Engineer: The target is an Alteromonadales protein containing a co-chaperone DjlA N-terminal domain. Our antibody Fv sits against a helix and a neighbouring loop.

Target sequence: MKFEQLLNHFDMGICVEQLQKESLLDIALLFVCIDEKIETEEMDIVRDWANTLHWNSAITLQDYMDDALGKCLIAIKQDETECFIQHRLSHIVDKPMRELAVSIAHRISEANGEVCDSEKRALAMLESEI

Starting Fv: VH: QITLKESGPTLVKPTQTLTLTCSFSGFSLSLILVGLGWIRQPPGKALEWLALIWWNDKKAHTTSLKTRLTISKDTSKNQVVLTMTNMDPVDTATYYCARISLFREENPDDKEIWGQGTTVTVSS VL: ELVLTQPPSVSAAPGQKVTISCSGSSSDVELDFVSWYQQLPGTAPKLLIYDNKKRLSGIPDRFSGSKSGTSATLGITGLQTGDEADYYCGTFLVPIWDTVFGGGTELTVL

Computed backbone of the complex, before any changes:
């Protein structure tokens, strides 16, 4: 299954407002995972921010975060991280929410001791799409 | 040091229920992207995954045995338990417990750790 | 339900190369996180390769893995008589958090 088709499959039946929140969270978790390490500080940043979301889904926020890690792993293993970011951004229609995605990605990147080339490219792409 | 040890009966009669316990140490099953599960191998036959439980309590069971298998974890005892109902002589096999990590481990050898295995014979 | 198919057996002379294929039953399912295992006679299986191509410590580079879409390949060069074993592929299906083994391949070194 092509990666885009997989993402569209996961998105079925999700309303626009909730899909925007899910897309933001997917981008944030991608930055936690992109160097194939999960640092406690990075995960704490995402978790603390995600708890401020007004989550409206039958799937709990924590269960969604766990499932989203699976999407991130697939994107990384298939070298589809740019496709992933573009796809998730297409669901984020509010400009303040797009700017929030950049802000959260920067916070996660600053928590890293080392920034890999994949993370640098992902940040540059995210900033160019604002 | 990560260790896994299988325990349970080595002889079971047909129709009985098999309960196998995997006792582990050196990690927490709440670690993100870590799973623990059971594999079997009948004498002279191929390896077969039976069931798997993940850090988030998601479970998978081999389709052909799904109605016979239950997998659960007890984090207070550092144990994962497999129950298999209605045992039959064809279920005679060596049963292995295995830990799987889908993320980068500091030591790559910790990506997948198997126990020594326990042989279960199903005979009248 | 995904089935992984391997040839039942392969053989080659010492010093030669073999490849062992692992083919998924569905054209719609890409193989993710492919692993390869060696099982010497009378022993438990030993993981050789994980994440499609990464070798565990102590595994010589004459063992190599690759993946293309719905299939994967284990390559073994410079065959030694000690390589006689059963070889299994396996894969994790992350979207459904499941795993499956291939049927195994018996390698004979003649």
């Amino acid at each position: 299954m092509k990666f885009e088709q997989l993402l569209n499959h996961f998105d079925m039946g999700i309303c626009v407002e909730q899909l925007q929140k899910e897309s933001l969270l997917d981008i944030a978790l991608l930055f936690v995972c992109i160097d194939e390490k999960i640092e406690t500080e990075e995960m704490d940043i995402v978790r603390d921010w995600a708890n401020t979301l007004h989550w409206n889904s039958a799937i709990t926020l924590q269960d969604y975060m766990d499932d989203a890690l699976g999407k991130c792993l697939i994107a990384i293993k298939q070298d589809e991280t740019e496709c992933f970011i573009q796809h998730r951004l297409s669901h984020i229609v509010d400009k303040p929410m797009r700017e929030l995605a950049v802000s959260i990605a920067h916070r996660i990147s600053e928590a890293n001791g080392e920034v890999c080339d994949s993370e640098k490219r992902a940040l540059a792409m995210l900033e160019s799409e604002i | 040091q990560i260790t896994l040890k299988e325990s349970g009966p080595t002889l079971v009669k047909p129709t009985q229920t098999l309960t196998l316990t995997c006792s582990f140490s050196g990690f927490s099953l709440s670690l993100i992207l870590v799973g623990l599960g059971w594999i079997r191998q009948p004498p002279g036959k191929a390896l077969e995954w039976l069931a798997l439980i993940w850090w988030n309590d998601k479970k998978a069971h081999t389709t052909s045995l799904k109605t016979r298998l239950t997998i659960s974890k007890d984090t207070s005892k550092n144990q994962v338990v497999l129950t298999m109902t209605n045992m039959d002589p064809v279920d005679t096999a060596t049963y292995y417990c295995a830990r799987i990590s889908l993320f980068r481990e500091e030591n790559p050898d910790d990506k997948e750790i198997w126990g020594q295995g326990t042989t279960v014979t199903v005979s009248s | 339900e995904l089935v992984l198919t391997q040839p039942p057996s392969v053989s080659a002379a010492p010093g030669q190369k073999v490849t062992i294929s692992c083919s998924g039953s569905s054209s719609d399912v890409e193989l993710d996180f492919v692993s390869w295992y060696q099982q010497l006679p009378g022993t438990a299986p030993k993981l050789l390769i994980y994440d499609n191509k990464k070798r565990l410590s102590g595994i010589p580079d004459r063992f190599s893995g690759s993946k293309s879409g719905t299939s994967a390949t284990l390559g073994i060069t410079g065959l030694q008589t000690g390589d006689e074993a059963d070889y299994y592929c396996g894969t994790f299906l992350v979207p459904i958090w499941d795993t499956v083994f291939g049927g195994g391949t018996e390698l004979t070194v003649l």

Analyst: The site spans roughly D66 to Q78 on the target helix and D35 to I38 on the loop. HC and LC mark the antibody's heavy and light chains, each numbered sequentially. All structures, gains, losses and ties here are computed estimates, not measurements.

Engineer: What does HC F103L do?

Analyst: This CDR-H3 phenylalanine rests against target C33, E36, K37, I38 and L73. The replacement is predicted to improve binding, and the mutant becomes the incumbent. Leucine keeps target E36 and I38, while HC L33 gains target L69 and LC D32 loses its hydrogen bond to target Q78. A smaller side chain may fit more easily beside the loop.

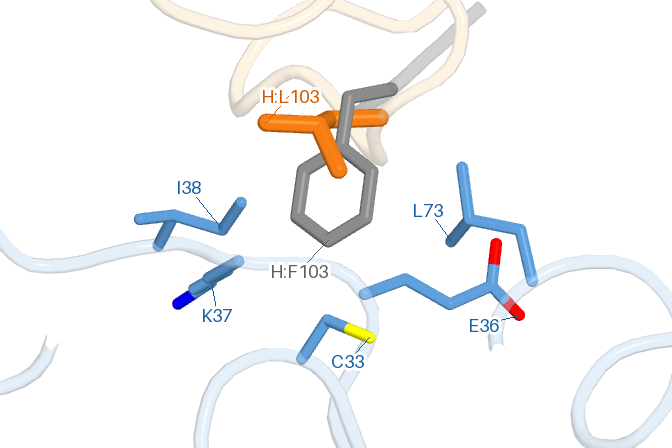
HC F103L beside target C33, E36, K37, I38 and L73, with the old side chain gray, the new one orange and target residues blue. Each close-up shows one of several predicted models, with close polar atoms joined by dashes; a bond that most other predictions lack is treated as absent in the text.

Engineer: And next door, HC L102F?

Analyst: That leucine touches target L73. The mutant scores far below the incumbent. Phenylalanine still reaches L73, but the pose shifts, costing contacts that include HC L103 with target E36 and HC R104's hydrogen bond to the target D35 backbone. The ring is probably too bulky.

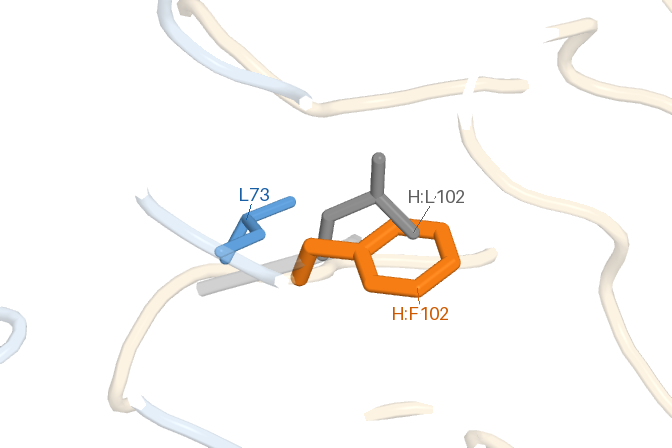
HC L102F beside target L73.

Engineer: How about HC L102I/LC D28N?

Analyst: HC L102 meets target L73, and LC D28 only grazes target K2. The pair is expected to hurt badly. No reliable pose emerges. Isoleucine's branching near the backbone may be unsuitable, but neither replacement is tested alone.

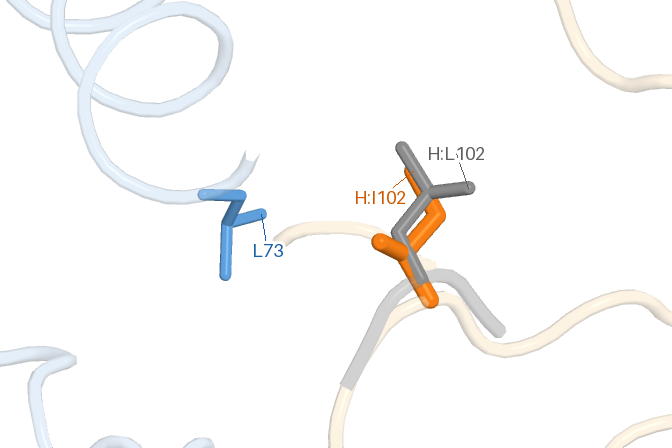
HC L102I beside target L73.

Engineer: What happens with HC I32E?

Analyst: In CDR-H1, this isoleucine lies against target I38 and M43. Glutamate is predicted to impair binding severely. The complex cannot be modelled with confidence, plausibly because a charge is costly to bury against hydrophobic side chains.

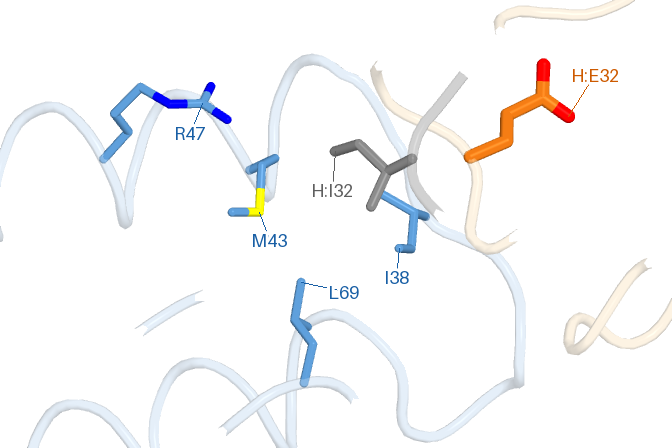
HC I32E with target I38, M43, R47 and L69.

Engineer: What about LC D28K/P95G?

Analyst: LC D28 brushes target K2, and LC P95 has no stable contact in the incumbent. This mutant scores below it. Neither new residue holds on to the target, and HC L33 loses target L69. Contacts at the replaced positions don't explain the drop.

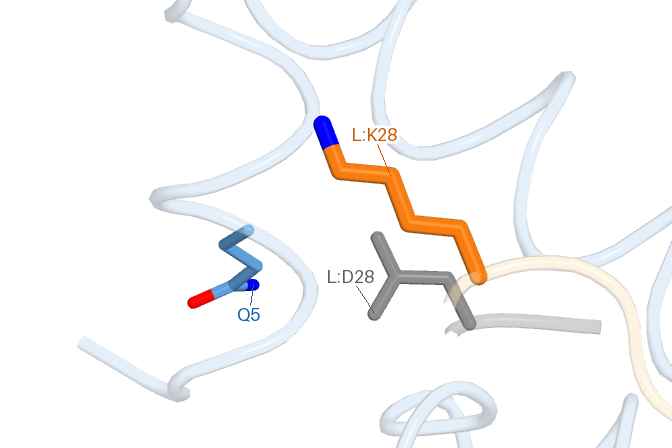
LC D28K near target Q5.

Engineer: And LC F33Y/P95S?

Analyst: LC F33, in CDR-L1, leans on target I74 and K77, while the proline has no steady partner. Predicted binding is greatly impaired, and the pose becomes uncertain. Tyrosine's hydroxyl may be hard to accommodate against the helix, though serine could also contribute.

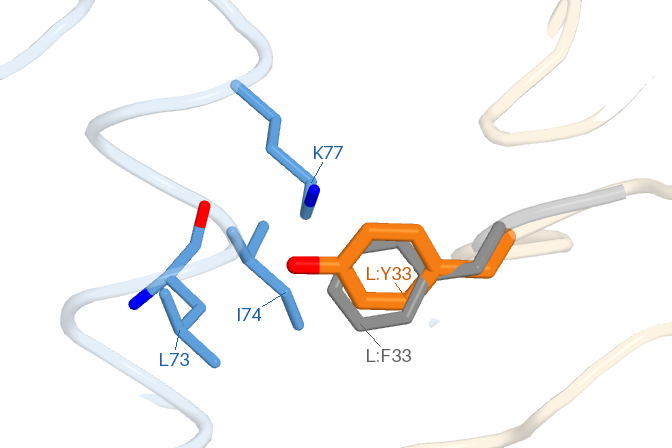
LC F33Y laid onto the incumbent's pose, with target L73, I74 and K77.

Engineer: How does LC L31I fare?

Analyst: This CDR-L1 leucine makes no lasting target contact. The mutant scores about level with the incumbent, which stays. Isoleucine finds no partner either, consistent with a conservative change outside the interface.

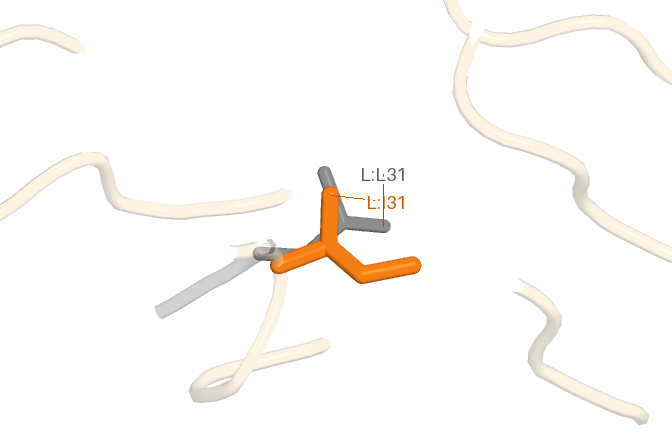
LC L31I, with no target residue close enough to draw.

Engineer: What of HC L31T/LC P95N?

Analyst: Neither original residue steadily engages the target. Together the replacements are expected to help, and both are carried forward. The new residues also lack steady contacts, and HC I32 loses target M43, so the contacts leave the gain unexplained. Neither replacement can take individual credit.

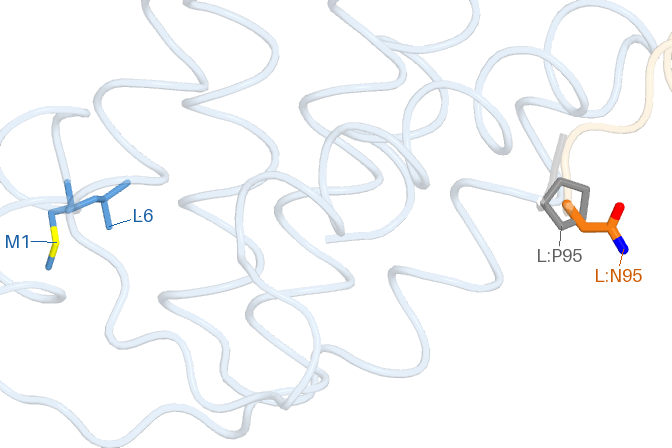
LC P95N with target M1 and L6.

Engineer: What comes of HC L103Y/LC F33D?

Analyst: HC L103 touches target E36, I38 and L73, and LC F33 covers target L73, I74 and K77. The mutant falls far below the incumbent, with no dependable pose. Restoring a large ring beside the loop or putting a charge on the hydrophobic helix face could each be responsible.

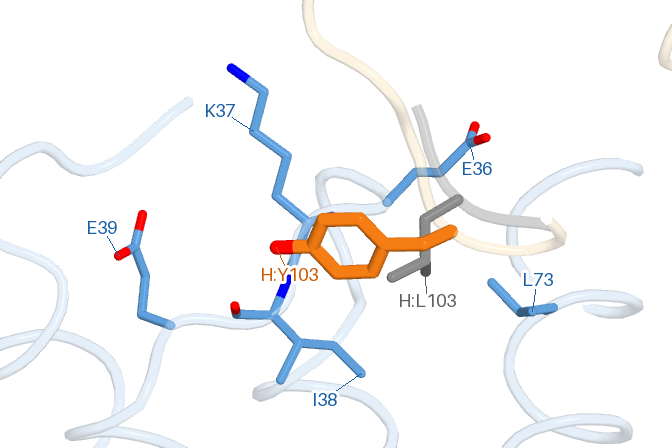
HC L103Y laid onto the incumbent's pose, with target E36, K37, I38, E39 and L73.

Engineer: And LC V94Y?

Analyst: This CDR-L3 valine sits on target G70 and I74. Tyrosine is expected to hurt a great deal, and the antibody's placement is unresolved. Glycine's lack of a side chain lets a partner approach the helix closely, probably leaving too little room for a ring.

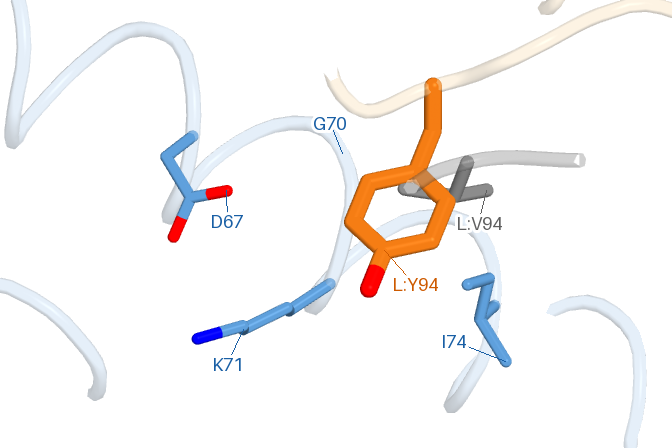
LC V94Y with target D67, G70, K71 and I74.

Engineer: What does HC L103V do?

Analyst: The leucine contacts target E36, I38 and L73. Valine scores above it, giving a new incumbent. It keeps only target E36, while HC L33 picks up target I38. A shorter side chain may let neighbouring residues settle against the loop.

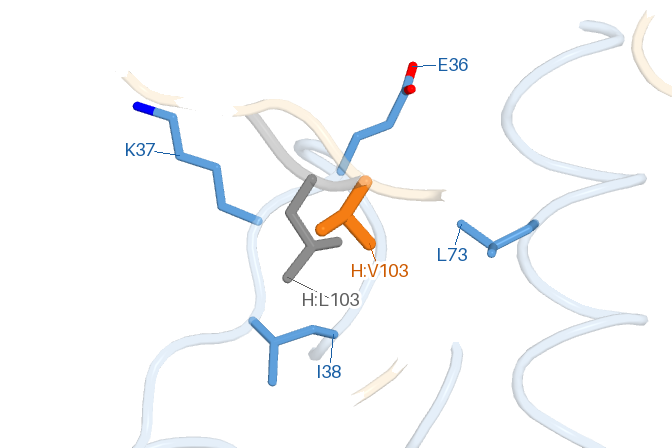
HC L103V with target E36, K37, I38 and L73.

Engineer: How about HC K111R?

Analyst: This CDR-H3 lysine lies near another positive charge, target K77. Predicted binding is essentially unchanged, so lysine stays. Arginine keeps the same charge near K77, presumably preserving any repulsion.

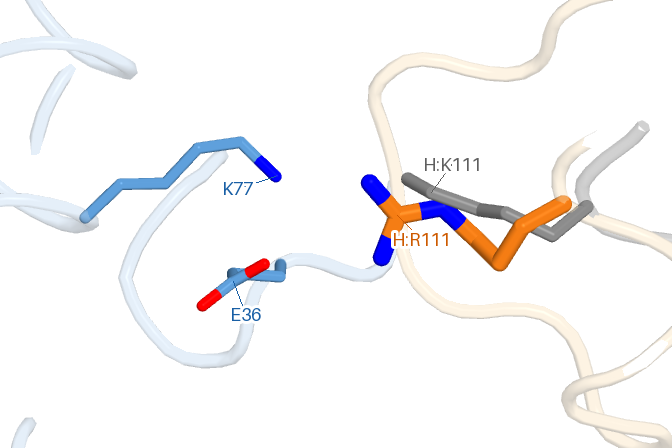
HC K111R with target E36 and K77.

Engineer: And LC D32E/D51G?

Analyst: LC D32 forms a salt bridge with target K2 and touches I74. LC D51 forms one with target K77, though it also lies near the acidic E36. The pair is predicted to impair binding sharply, leaving no trustworthy pose. Glycine cannot make the K77 bridge, a likely cost, but the longer glutamate may also fit poorly.

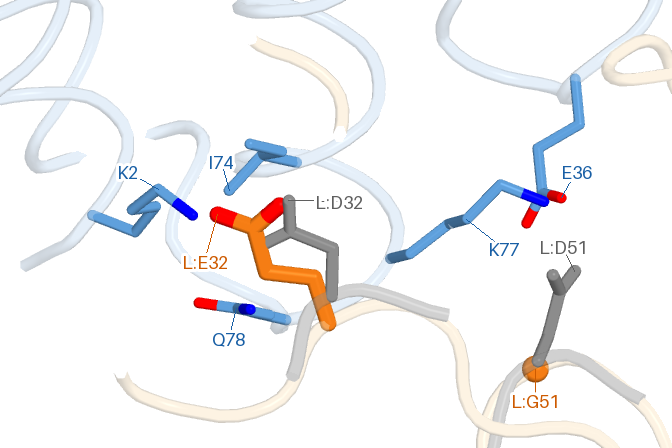
LC D32E/D51G laid onto the incumbent's pose, with target K2, E36, I74, K77 and Q78.

Engineer: What about HC V103L/LC F33L?

Analyst: HC V103 touches target E36, and LC F33 rests on target L73, I74 and K77. This mutant scores above the incumbent and replaces it. HC L103 regains target I38 and L73, while LC L33 retains I74 and K77. LC F92 now reaches target I74, and LC K67 hydrogen-bonds to target Q78, although HC L33 loses target I38 and LC K54 nears the like-charged target K77.

The mutant differs from the earlier HC L103 incumbent only by LC F33L, which points to that replacement as helpful. Perhaps removing the ring lets the light chain seat more closely.

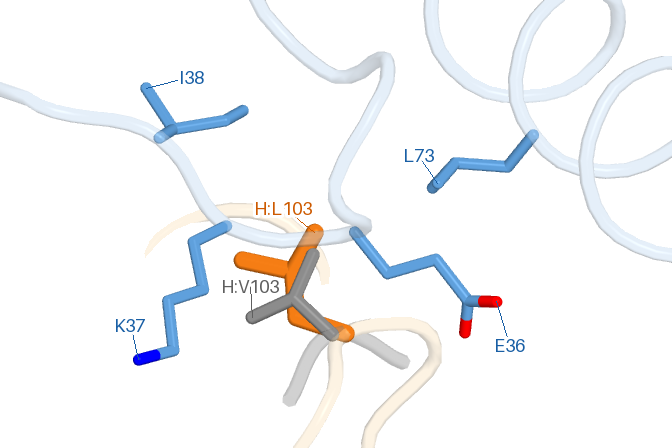
HC V103L with target E36, K37, I38 and L73.

Engineer: Which design is best overall?

Analyst: That one, which scores far above the start. It carries HC L31T/F103L and LC F33L/P95N, and its interface is predicted with confidence.

Final Fv: VH: QITLKESGPTLVKPTQTLTLTCSFSGFSLSTILVGLGWIRQPPGKALEWLALIWWNDKKAHTTSLKTRLTISKDTSKNQVVLTMTNMDPVDTATYYCARISLLREENPDDKEIWGQGTTVTVSS VL: ELVLTQPPSVSAAPGQKVTISCSGSSSDVELDLVSWYQQLPGTAPKLLIYDNKKRLSGIPDRFSGSKSGTSATLGITGLQTGDEADYYCGTFLVNIWDTVFGGGTELTVL

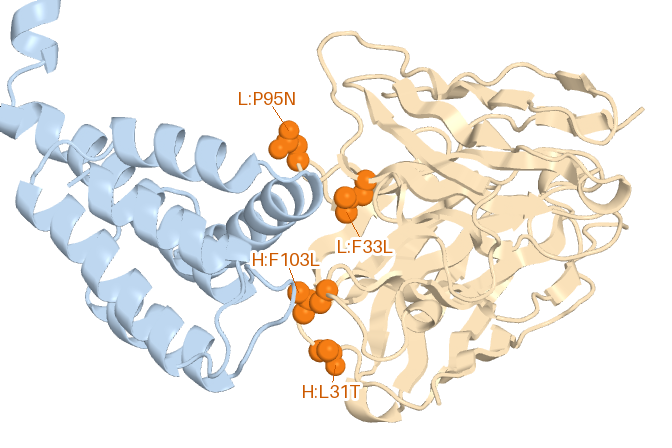
The final complex, with the target pale blue, the binder pale orange and side chains that differ from the start as orange spheres.

Engineer: So what does this target want from a binder?

Analyst: The predictions favor modest aliphatic side chains over the hydrophobic patch of target I38, L69, L73 and I74. That means isoleucine at HC 32, leucine at HC 102 and LC 33, valine at LC 94, and leucine or valine at HC 103. Valine there scores above leucine alongside LC F33, but is untested with LC L33. In the final model, HC L102 makes its contact through a backbone hydrogen bond to target K77.

Polar contacts surround the patch. LC D51 pairs with target K77, LC K54 with target E36, and HC K58 with target D67. HC R104 hydrogen-bonds to the target loop's backbone, HC N56 to target D66, and LC W97 to target D67. None of these is replaced alone, so their importance is inferred from the models.

The predictions argue against aromatic rings at HC 102, HC 103 and LC 94, and against an acidic residue at HC 32. Paired replacements also suggest, less firmly, avoiding polar groups at LC 33 and preserving the acid at LC 51.